# Designing a minibinder for a Spiroplasma PadR regulator

The target is a PadR family transcriptional regulator from Spiroplasma.

Target sequence: MDVQLKKGVIELVILKMLNKQDMYGYEINNQINTRLEINKSTVYAILQKLIINNYCEIFIGELSDGPIRKYYRLTEKGKAYLENLEGEWKKFMHKVQDLLKCDY

Starting binder sequence: GMTLEEKLKELTEEMAKRTPNKEEVEHGEIGLEIMRDFFEDDKEHYGPDSPEAEEDRIDIEVAERAIALAKAAQ

Computed backbone of the complex, before any changes:
Amino acid sequence: MDVQLKKGVIELVILKMLNKQDMYGYEINNQINTRLEINKSTVYAILQKLIINNYCEIFIGELSDGPIRKYYRLTEKGKAYLENLEGEWKKFMHKVQDLLKCDY
Amino acid sequence: GMTLEEKLKELTEEMAKRTPNKEEVEHGEIGLEIMRDFFEDDKEHYGPDSPEAEEDRIDIEVAERAIALAKAAQ
Repeated sequence: MDVQLKKGVIELVILKMLNKQDMYGYEINNQINTRLEINKSTVYAILQKLIINNYCEIFIGELSDGPIRKYYRLTEKGKAYLENLEGEWKKFMHKVQDLLKCDY
Repeated sequence: GMTLEEKLKELTEEMAKRTPNKEEVEHGEIGLEIMRDFFEDDKEHYGPDSPEAEEDRIDIEVAERAIALAKAAQ
């Protein structure tokens, strides 16, 4: 799979994960790496991009009875970006599925 | 993968071609913060001497060197 196409999908995945719950670094990397075999450096780069563009922010907190950690969460701008990006992805996948279902 | 020495050699070669501007250095510092966060998490989950923590340590050292070289070029 092309590196640029792969990064676009991983960005969408990270955004979807953060939209469901705030996460710390280990959780993000562990869920992505075990399923998609993506290098940790790719996860860094995507999170860096999201923070630079104010789609994501870091906050210090803890879950109920867990230790204090740095968590990542979507901003409102990030949620809007996710909605747009997911829409673009769905349109693309629909077109691909149509081509793959074509009888020859 | 690549060793620390191999990564530092690539960094030096890349910096010889072009030095990052001030904005790029500031973005790099954000990346470094993320690496340090992952390093603390990985030490807790895998242990301080684990391959996962060592990978983070290497990434941090390369990033710190890149930022230092870029600031010195300013």

All structures and outcomes here are computed, with each effect reflecting a model's assessment of the interface and not a measurement.

## 1. E44V

With E44V, predicted binding is weaker than for the starting design. Glu44, in the binder's second helix, forms a salt bridge with the target's Arg69, whereas valine finds no stable partner. Neighboring His45 also loses its hold on target Tyr24 and hydrogen-bonds to Tyr26 instead. The missing charge pair is a likely cause, and the starting design remains the current lead.

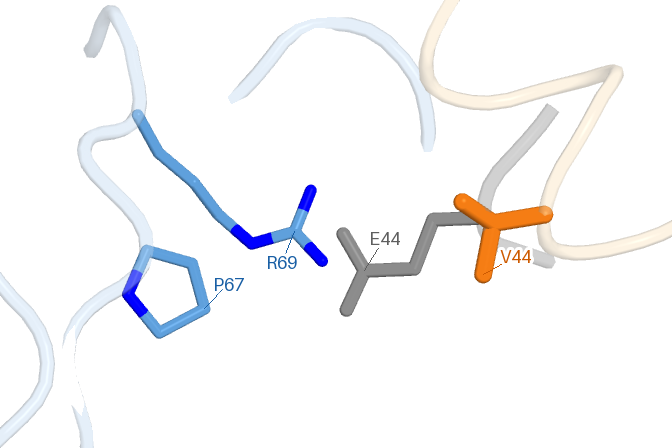
E44V near target Pro67 and Arg69, with the old side chain in gray, the new one in orange and target residues in blue. These views use one predicted model apiece and draw its polar contacts as dashes; the text counts only contacts that most of the models share.

## 2. I34Y and Y46M

Predicted affinity falls sharply with I34Y and Y46M, and both are dropped. In the current lead, binder Ile34 nestles among target Tyr44, Leu47, Gln48 and Ile51, while binder Tyr46 rests against target Tyr26. The variant cannot be placed reliably on the target. Tyrosine may be too large for the Ile34 site, but the substitutions are not tested apart.

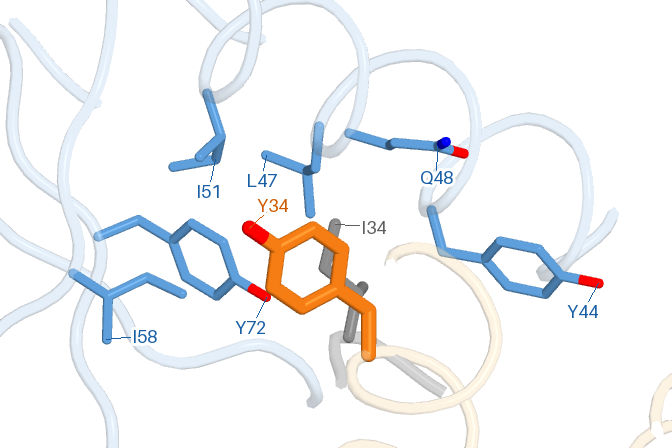
I34Y among target Tyr44, Leu47, Gln48 and Ile51.

## 3. E33Q, F38W and H45D

The variant with E33Q, F38W and H45D underperforms in silico and is set aside. Neutral Gln33 gives up the salt bridge to target Lys70. Trp38 keeps most of phenylalanine's contacts and hydrogen-bonds to target Tyr72, but the binder's Asp37 loses its own bond to that tyrosine, and Asp41 its bonds to the target backbone. Asp45 trades target Tyr24 for a salt bridge with Arg69. The new interactions apparently fail to repay the losses.

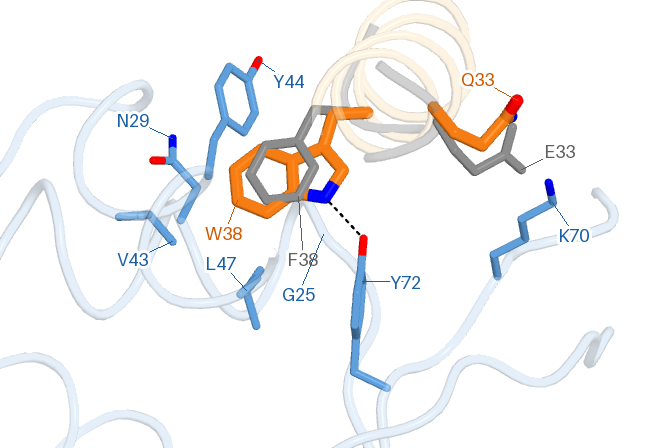
F38W and E33Q with target Tyr44, Leu47, Lys70 and Tyr72.

## 4. I34M, E44A and E52K

Combining I34M, E44A and E52K makes predicted binding much weaker, so the current lead stays. No dependable complex emerges. Methionine replaces a compact hydrophobic side chain with a flexible one, alanine cannot pair with target Arg69, and Lys52 puts a positive charge where the binder's third helix makes a backbone hydrogen bond with target Lys40. Any of these could contribute.

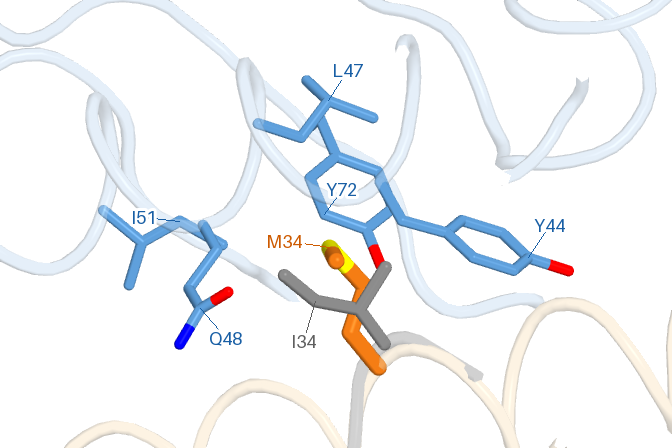
I34M beside target Tyr44, Leu47, Gln48 and Ile51.

## 5. H27F, E44D and E55D

H27F, E44D and E55D together bring a large drop in predicted affinity and are discarded. Binder His27 ordinarily touches target Ile52 and makes a backbone hydrogen bond with Gln48; Glu44 reaches target Arg69, and Glu55 only grazes Lys40. Both acids keep their charge but lose reach. With the modelled placement uncertain, the contacts cannot identify a cause.

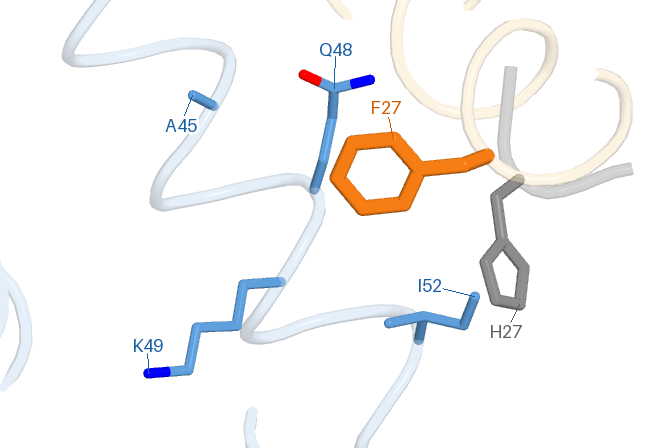
H27F near target Gln48 and Ile52.

## 6. I34V and M35P

Predicted binding is essentially unchanged by I34V and M35P, which are not adopted. The smaller Val34 retains target Tyr44, Leu47 and Gln48 but loses Ile51. Pro35 lies against target Tyr44 as methionine does, despite proline's tendency to disturb helices. Nearby contacts reshuffle, with binder Gly31 taking over the backbone hydrogen bond to target Gln48 from His27. This stretch seems to tolerate some reduction in size.

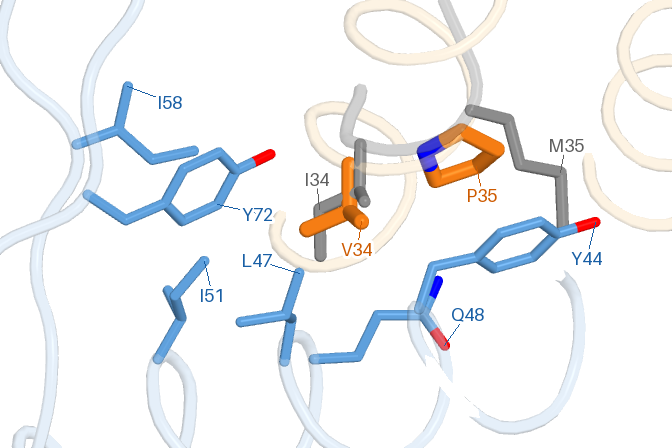
I34V and M35P facing target Tyr44, Leu47, Gln48 and Ile51.

## 7. I30W, E33W and E55Y

A variant carrying I30W, E33W and E55Y underperforms badly in silico and is rejected. Large aromatics replace the binder's contact with target Ile51, its salt bridge from Glu33 to Lys70, and an acid at the fringe of Lys40. Crowding and lost charge are both plausible, though there is no trustworthy complex in which to check.

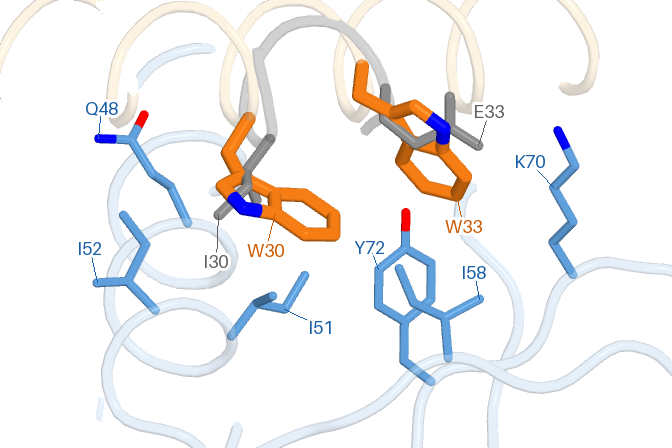
I30W and E33W near target Ile51, Ile52, Lys70 and Tyr72.

## 8. D42N and D56H

Under D42N and D56H, predicted affinity falls, and neither is kept. Both binder aspartates form salt bridges with target Lys40. Asn42 makes no lasting contact, while His56 still touches Lys40 and hydrogen-bonds to target Tyr44 but lacks the charge pair. Binder Asp59 picks up a salt bridge to the lysine, which seems insufficient to replace the acids removed.

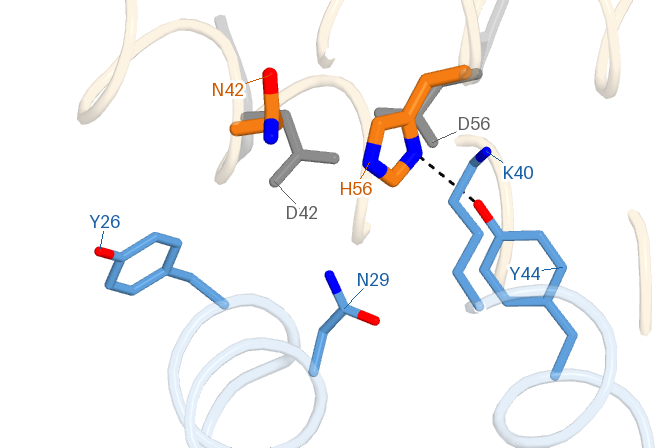
D56H and D42N around target Lys40 and Tyr44.

## 9. D41E

D41E makes predicted binding stronger, and this variant becomes the current lead. Binder Asp41 touches target Tyr24 and Tyr26, hydrogen-bonds to the backbone of Gly25 and Tyr26, and pairs with Arg69. Glu41 keeps only the Tyr24 contact and the Tyr26 backbone bond, and binder Asp37 loses its bond to target Tyr72. The contacts therefore do not explain the gain; perhaps the longer side chain reaches the backbone with less strain.

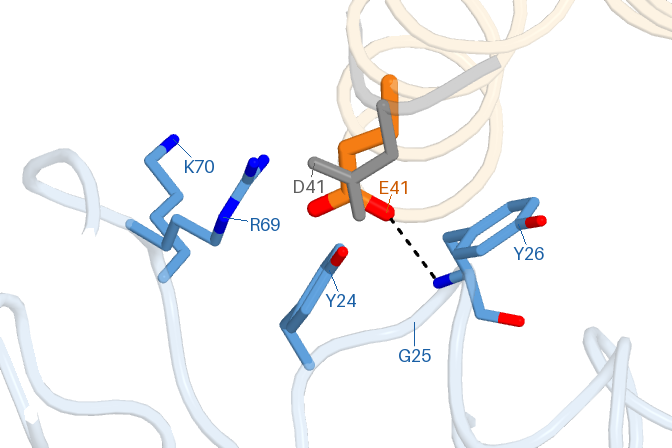
D41E beside target Tyr24, Gly25, Tyr26 and Arg69.

## 10. M35F

Predicted affinity drops steeply with M35F, which is not retained. Binder Met35 leans on target Tyr44, and an aromatic partner for that tyrosine might look attractive, yet the variant has no reliable bound arrangement. Since this substitution stands alone, the loss belongs to it. A broad, rigid ring may not fit where methionine or the compact proline can.

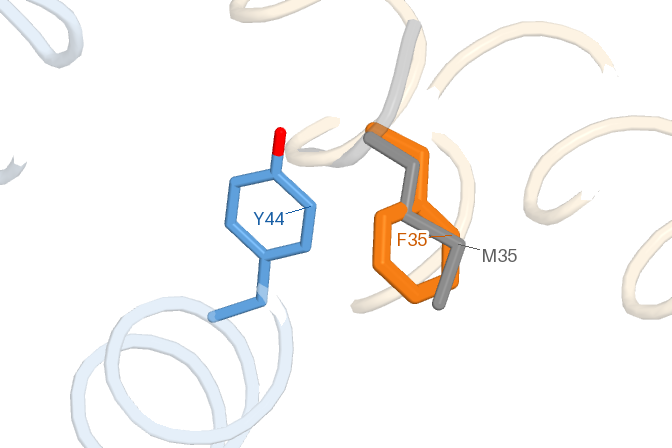
M35F next to target Tyr44.

## 11. I30V, M35R and D56T

With I30V, M35R and D56T, the binder outperforms the current lead in silico, and all three are carried forward. Val30 settles against target Ile51, which Ile30 only brushes in the D41E design. Arg35 preserves the contact with target Tyr44, plausibly through its long, flexible chain. Thr56 exchanges the salt bridge to target Lys40 for a hydrogen bond, and binder Asp59 takes over hydrogen bonding to Tyr44. The credit cannot be divided, but an acid at binder position 56 appears dispensable.

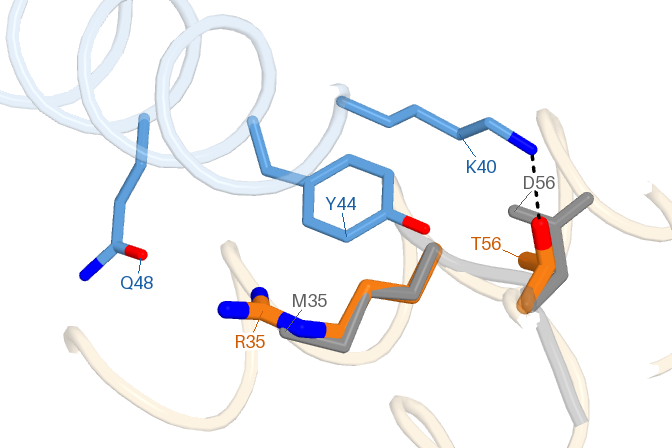
D56T and M35R with target Lys40, Tyr44 and Gln48.

## 12. R35A and F38Y

R35A and F38Y leave predicted binding far weaker, and the current lead is kept. Alanine removes most of the side chain that meets target Tyr44. Tyrosine adds a hydroxyl to binder Phe38, which is surrounded by target Gly25, Lys40, Val43, Tyr44 and Leu47. Burying a polar group there could be costly, but the complex is too uncertain to show it, and R35A may also matter.

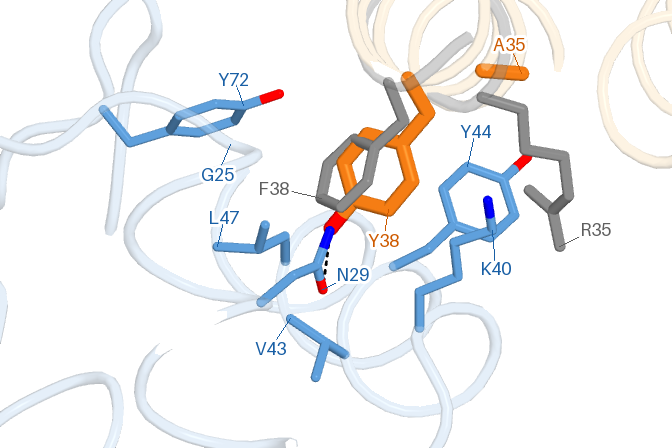
F38Y and R35A near target Gly25, Val43, Tyr44 and Leu47.

## 13. L69K

L69K leaves predicted affinity about level and is not taken up. Position 69 lies in the binder's third helix, where neither leucine nor lysine has a persistent target contact. A salt bridge from binder Glu55 to target Lys40, present in the current lead, disappears without evident cost, suggesting that it is a minor interaction.

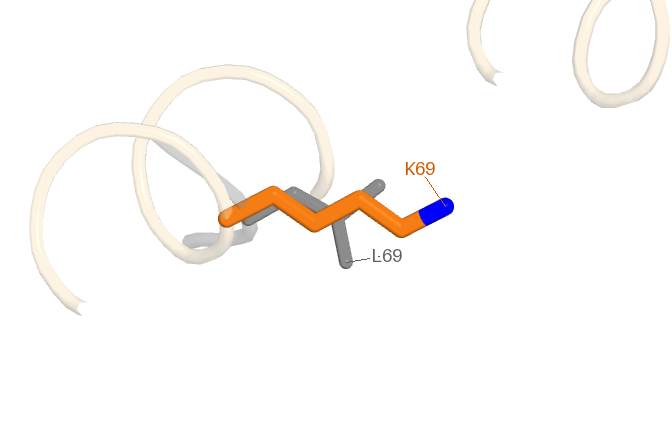
L69K, with no target residue close enough to be drawn.

## 14. H27N

The H27N variant performs much like the current lead in silico, so histidine stays. Binder Asn27 reproduces both the contact with target Ile52 and the backbone hydrogen bond with Gln48. A bond made through the main chain need not depend on a particular side chain, which may explain the tolerance.

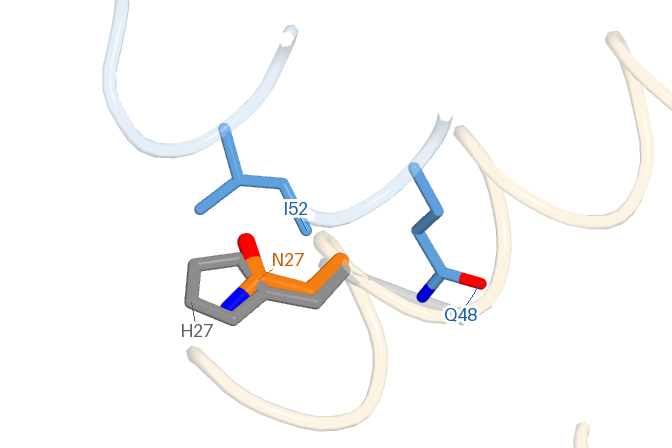
H27N beside target Gln48 and Ile52.

## 15. E33M, E41K and T56Y

Predicted binding is far weaker after E33M, E41K and T56Y, and none is kept. In the current lead, binder Glu33 makes only marginal contact with target Lys70, Glu41 accepts a hydrogen bond from the Tyr26 backbone, and Thr56 hydrogen-bonds to Lys40. Lysine cannot serve as that acceptor, and tyrosine is much bulkier than threonine. These remain suspicions, since the variant yields no credible complex.

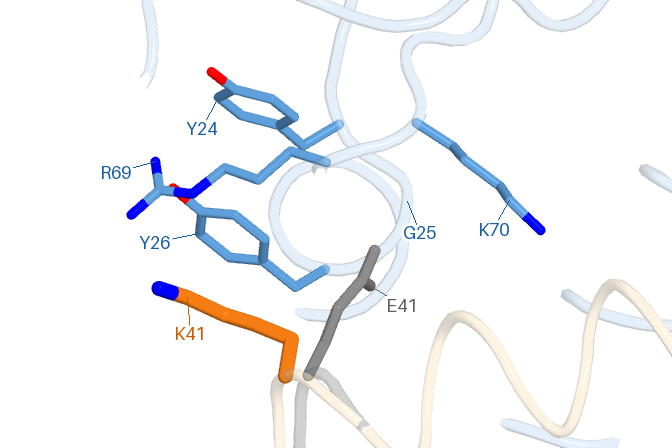
E41K near target Tyr24, Gly25, Tyr26 and Arg69.

## 16. R35E, D42Y and E44N

Introducing R35E, D42Y and E44N lowers predicted affinity greatly, and the variant is abandoned. It reverses the charge beside target Tyr44 and removes the binder acids that pair with target Lys40 and Arg69. Its placement is unresolved, but the result agrees with the earlier losses in variants lacking Asp42 or Glu44.

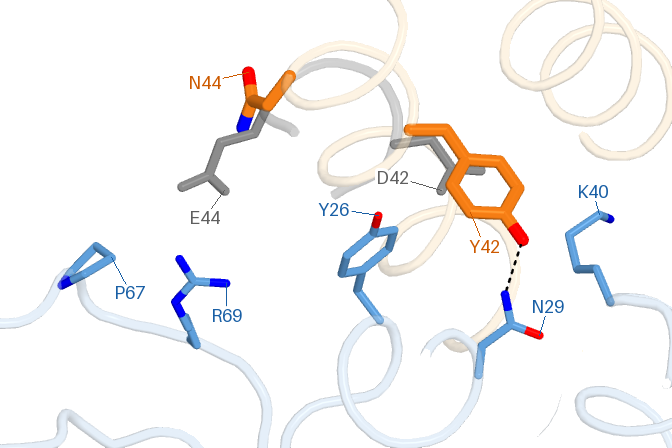
D42Y and E44N near target Tyr26, Lys40 and Arg69.

## 17. E10I and Y46E

Predicted affinity rises with E10I and Y46E, and both pass into the new current lead. Position 10, in the binder's first helix, has no consistent target contact before or after. Glu46 maintains tyrosine's contact with target Tyr26 and adds a hydrogen bond to it, a natural role for a carboxylate. That bond is the more visible explanation, although an indirect contribution from Ile10 cannot be excluded.

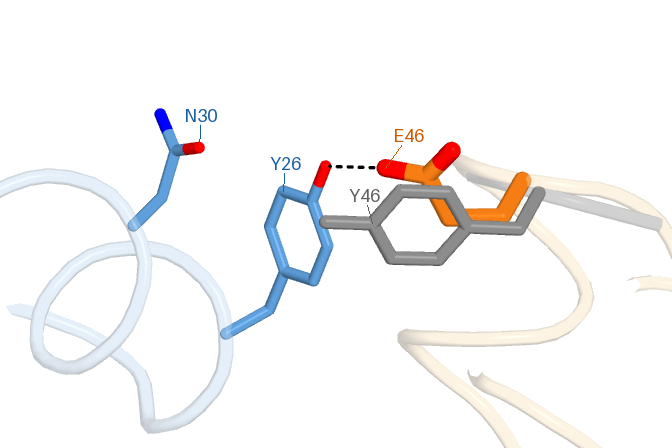
Y46E beside target Tyr26 and Asn30.

## 18. F38W and E55K

The pair F38W and E55K underperforms in silico and is not carried forward. Trp38 keeps phenylalanine's partners, adds target Asn29 and hydrogen-bonds to Tyr72. However, binder Ile34 loses target Tyr44, Glu41 no longer rests against Tyr26, and Glu33 loses a salt bridge to Lys70. Lys55 cannot pair with target Lys40, and binder Glu52 does so instead. As in the earlier Trp38 variant, the larger ring may displace its neighbors, though it is never tested alone.

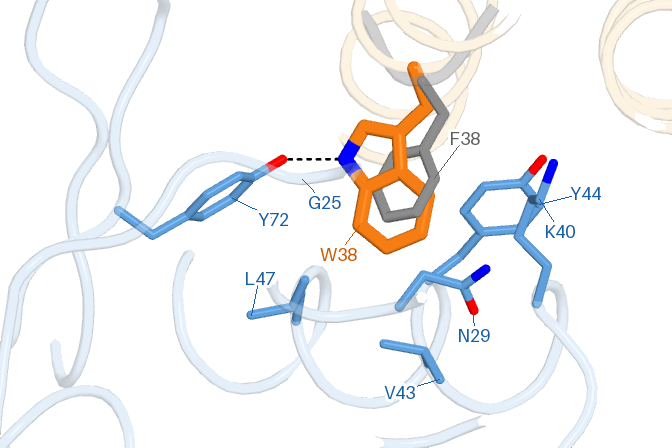
F38W among target Asn29, Val43, Tyr44, Leu47 and Tyr72.

## 19. G28H and E41M

With G28H and E41M, predicted binding is much weaker, and the current lead stands. Binder Gly28 scarcely meets target Gln48, and histidine gains no stable contact. Met41 lies along target Tyr24, Gly25 and Tyr26 but loses the backbone hydrogen bond, while binder Asp37 loses its salt bridge to target Lys70. Nonpolar contact probably cannot replace the carboxylate here, although G28H may share responsibility.

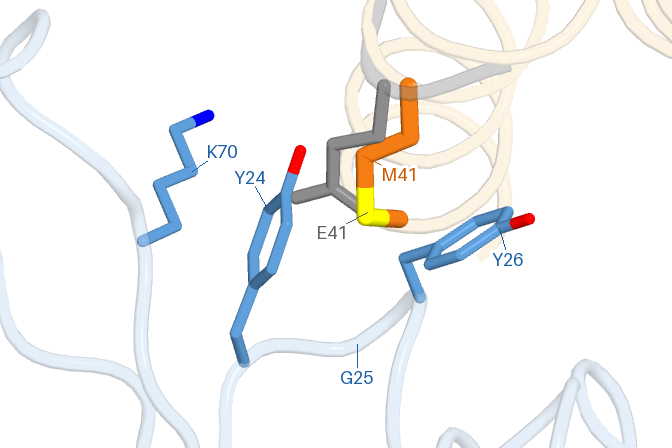
E41M against target Tyr24, Gly25 and Tyr26.

## The final design

The best design overall is variant 17, which carries E10I, I30V, M35R, D41E, Y46E and D56T. Its predicted binding is far stronger than that of the starting design, and its interface is modelled with confidence.

Final binder sequence: GMTLEEKLKILTEEMAKRTPNKEEVEHGEVGLEIRRDFFEEDKEHEGPDSPEAEETRIDIEVAERAIALAKAAQ

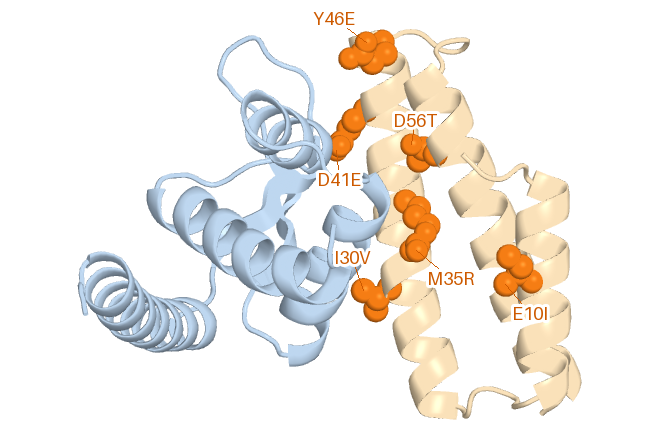
The final complex, with the target in pale blue, the binder in pale orange and side chains that differ from the start as orange spheres.

## What this target wants from a binder

The predictions favor a moderately sized hydrophobic center on the binder's second helix. Phe38 sits among target Gly25, Val43, Tyr44 and Leu47, while isoleucine or valine at positions 30 and 34 covers the patch extending to target Ile51. Binder position 35 accepts methionine or arginine against target Tyr44, and position 27 accepts histidine or asparagine beside target Ile52.

Around this center, they favor acids and other hydrogen-bond acceptors. Binder Glu41 engages the backbone of target Tyr26, and Glu46 bonds to the same residue, with His45 alongside target Tyr24. The binder's Asp42 pairs with target Lys40, Glu44 with Arg69, and Glu33 and Asp37 with Lys70. On the binder's third helix, Thr56 and Asp59 supply hydrogen bonds to target Lys40 and Tyr44.

The clearest things to avoid, because each lowers predicted affinity on its own, are phenylalanine at binder position 35 and valine in place of Glu44. Combined substitutions also argue, less directly, against larger aromatics at positions 30, 34 and 38 and against removing the acids at 41 and 42. Extra contacts alone are a poor guide, since the predictions can prefer a side chain that makes fewer.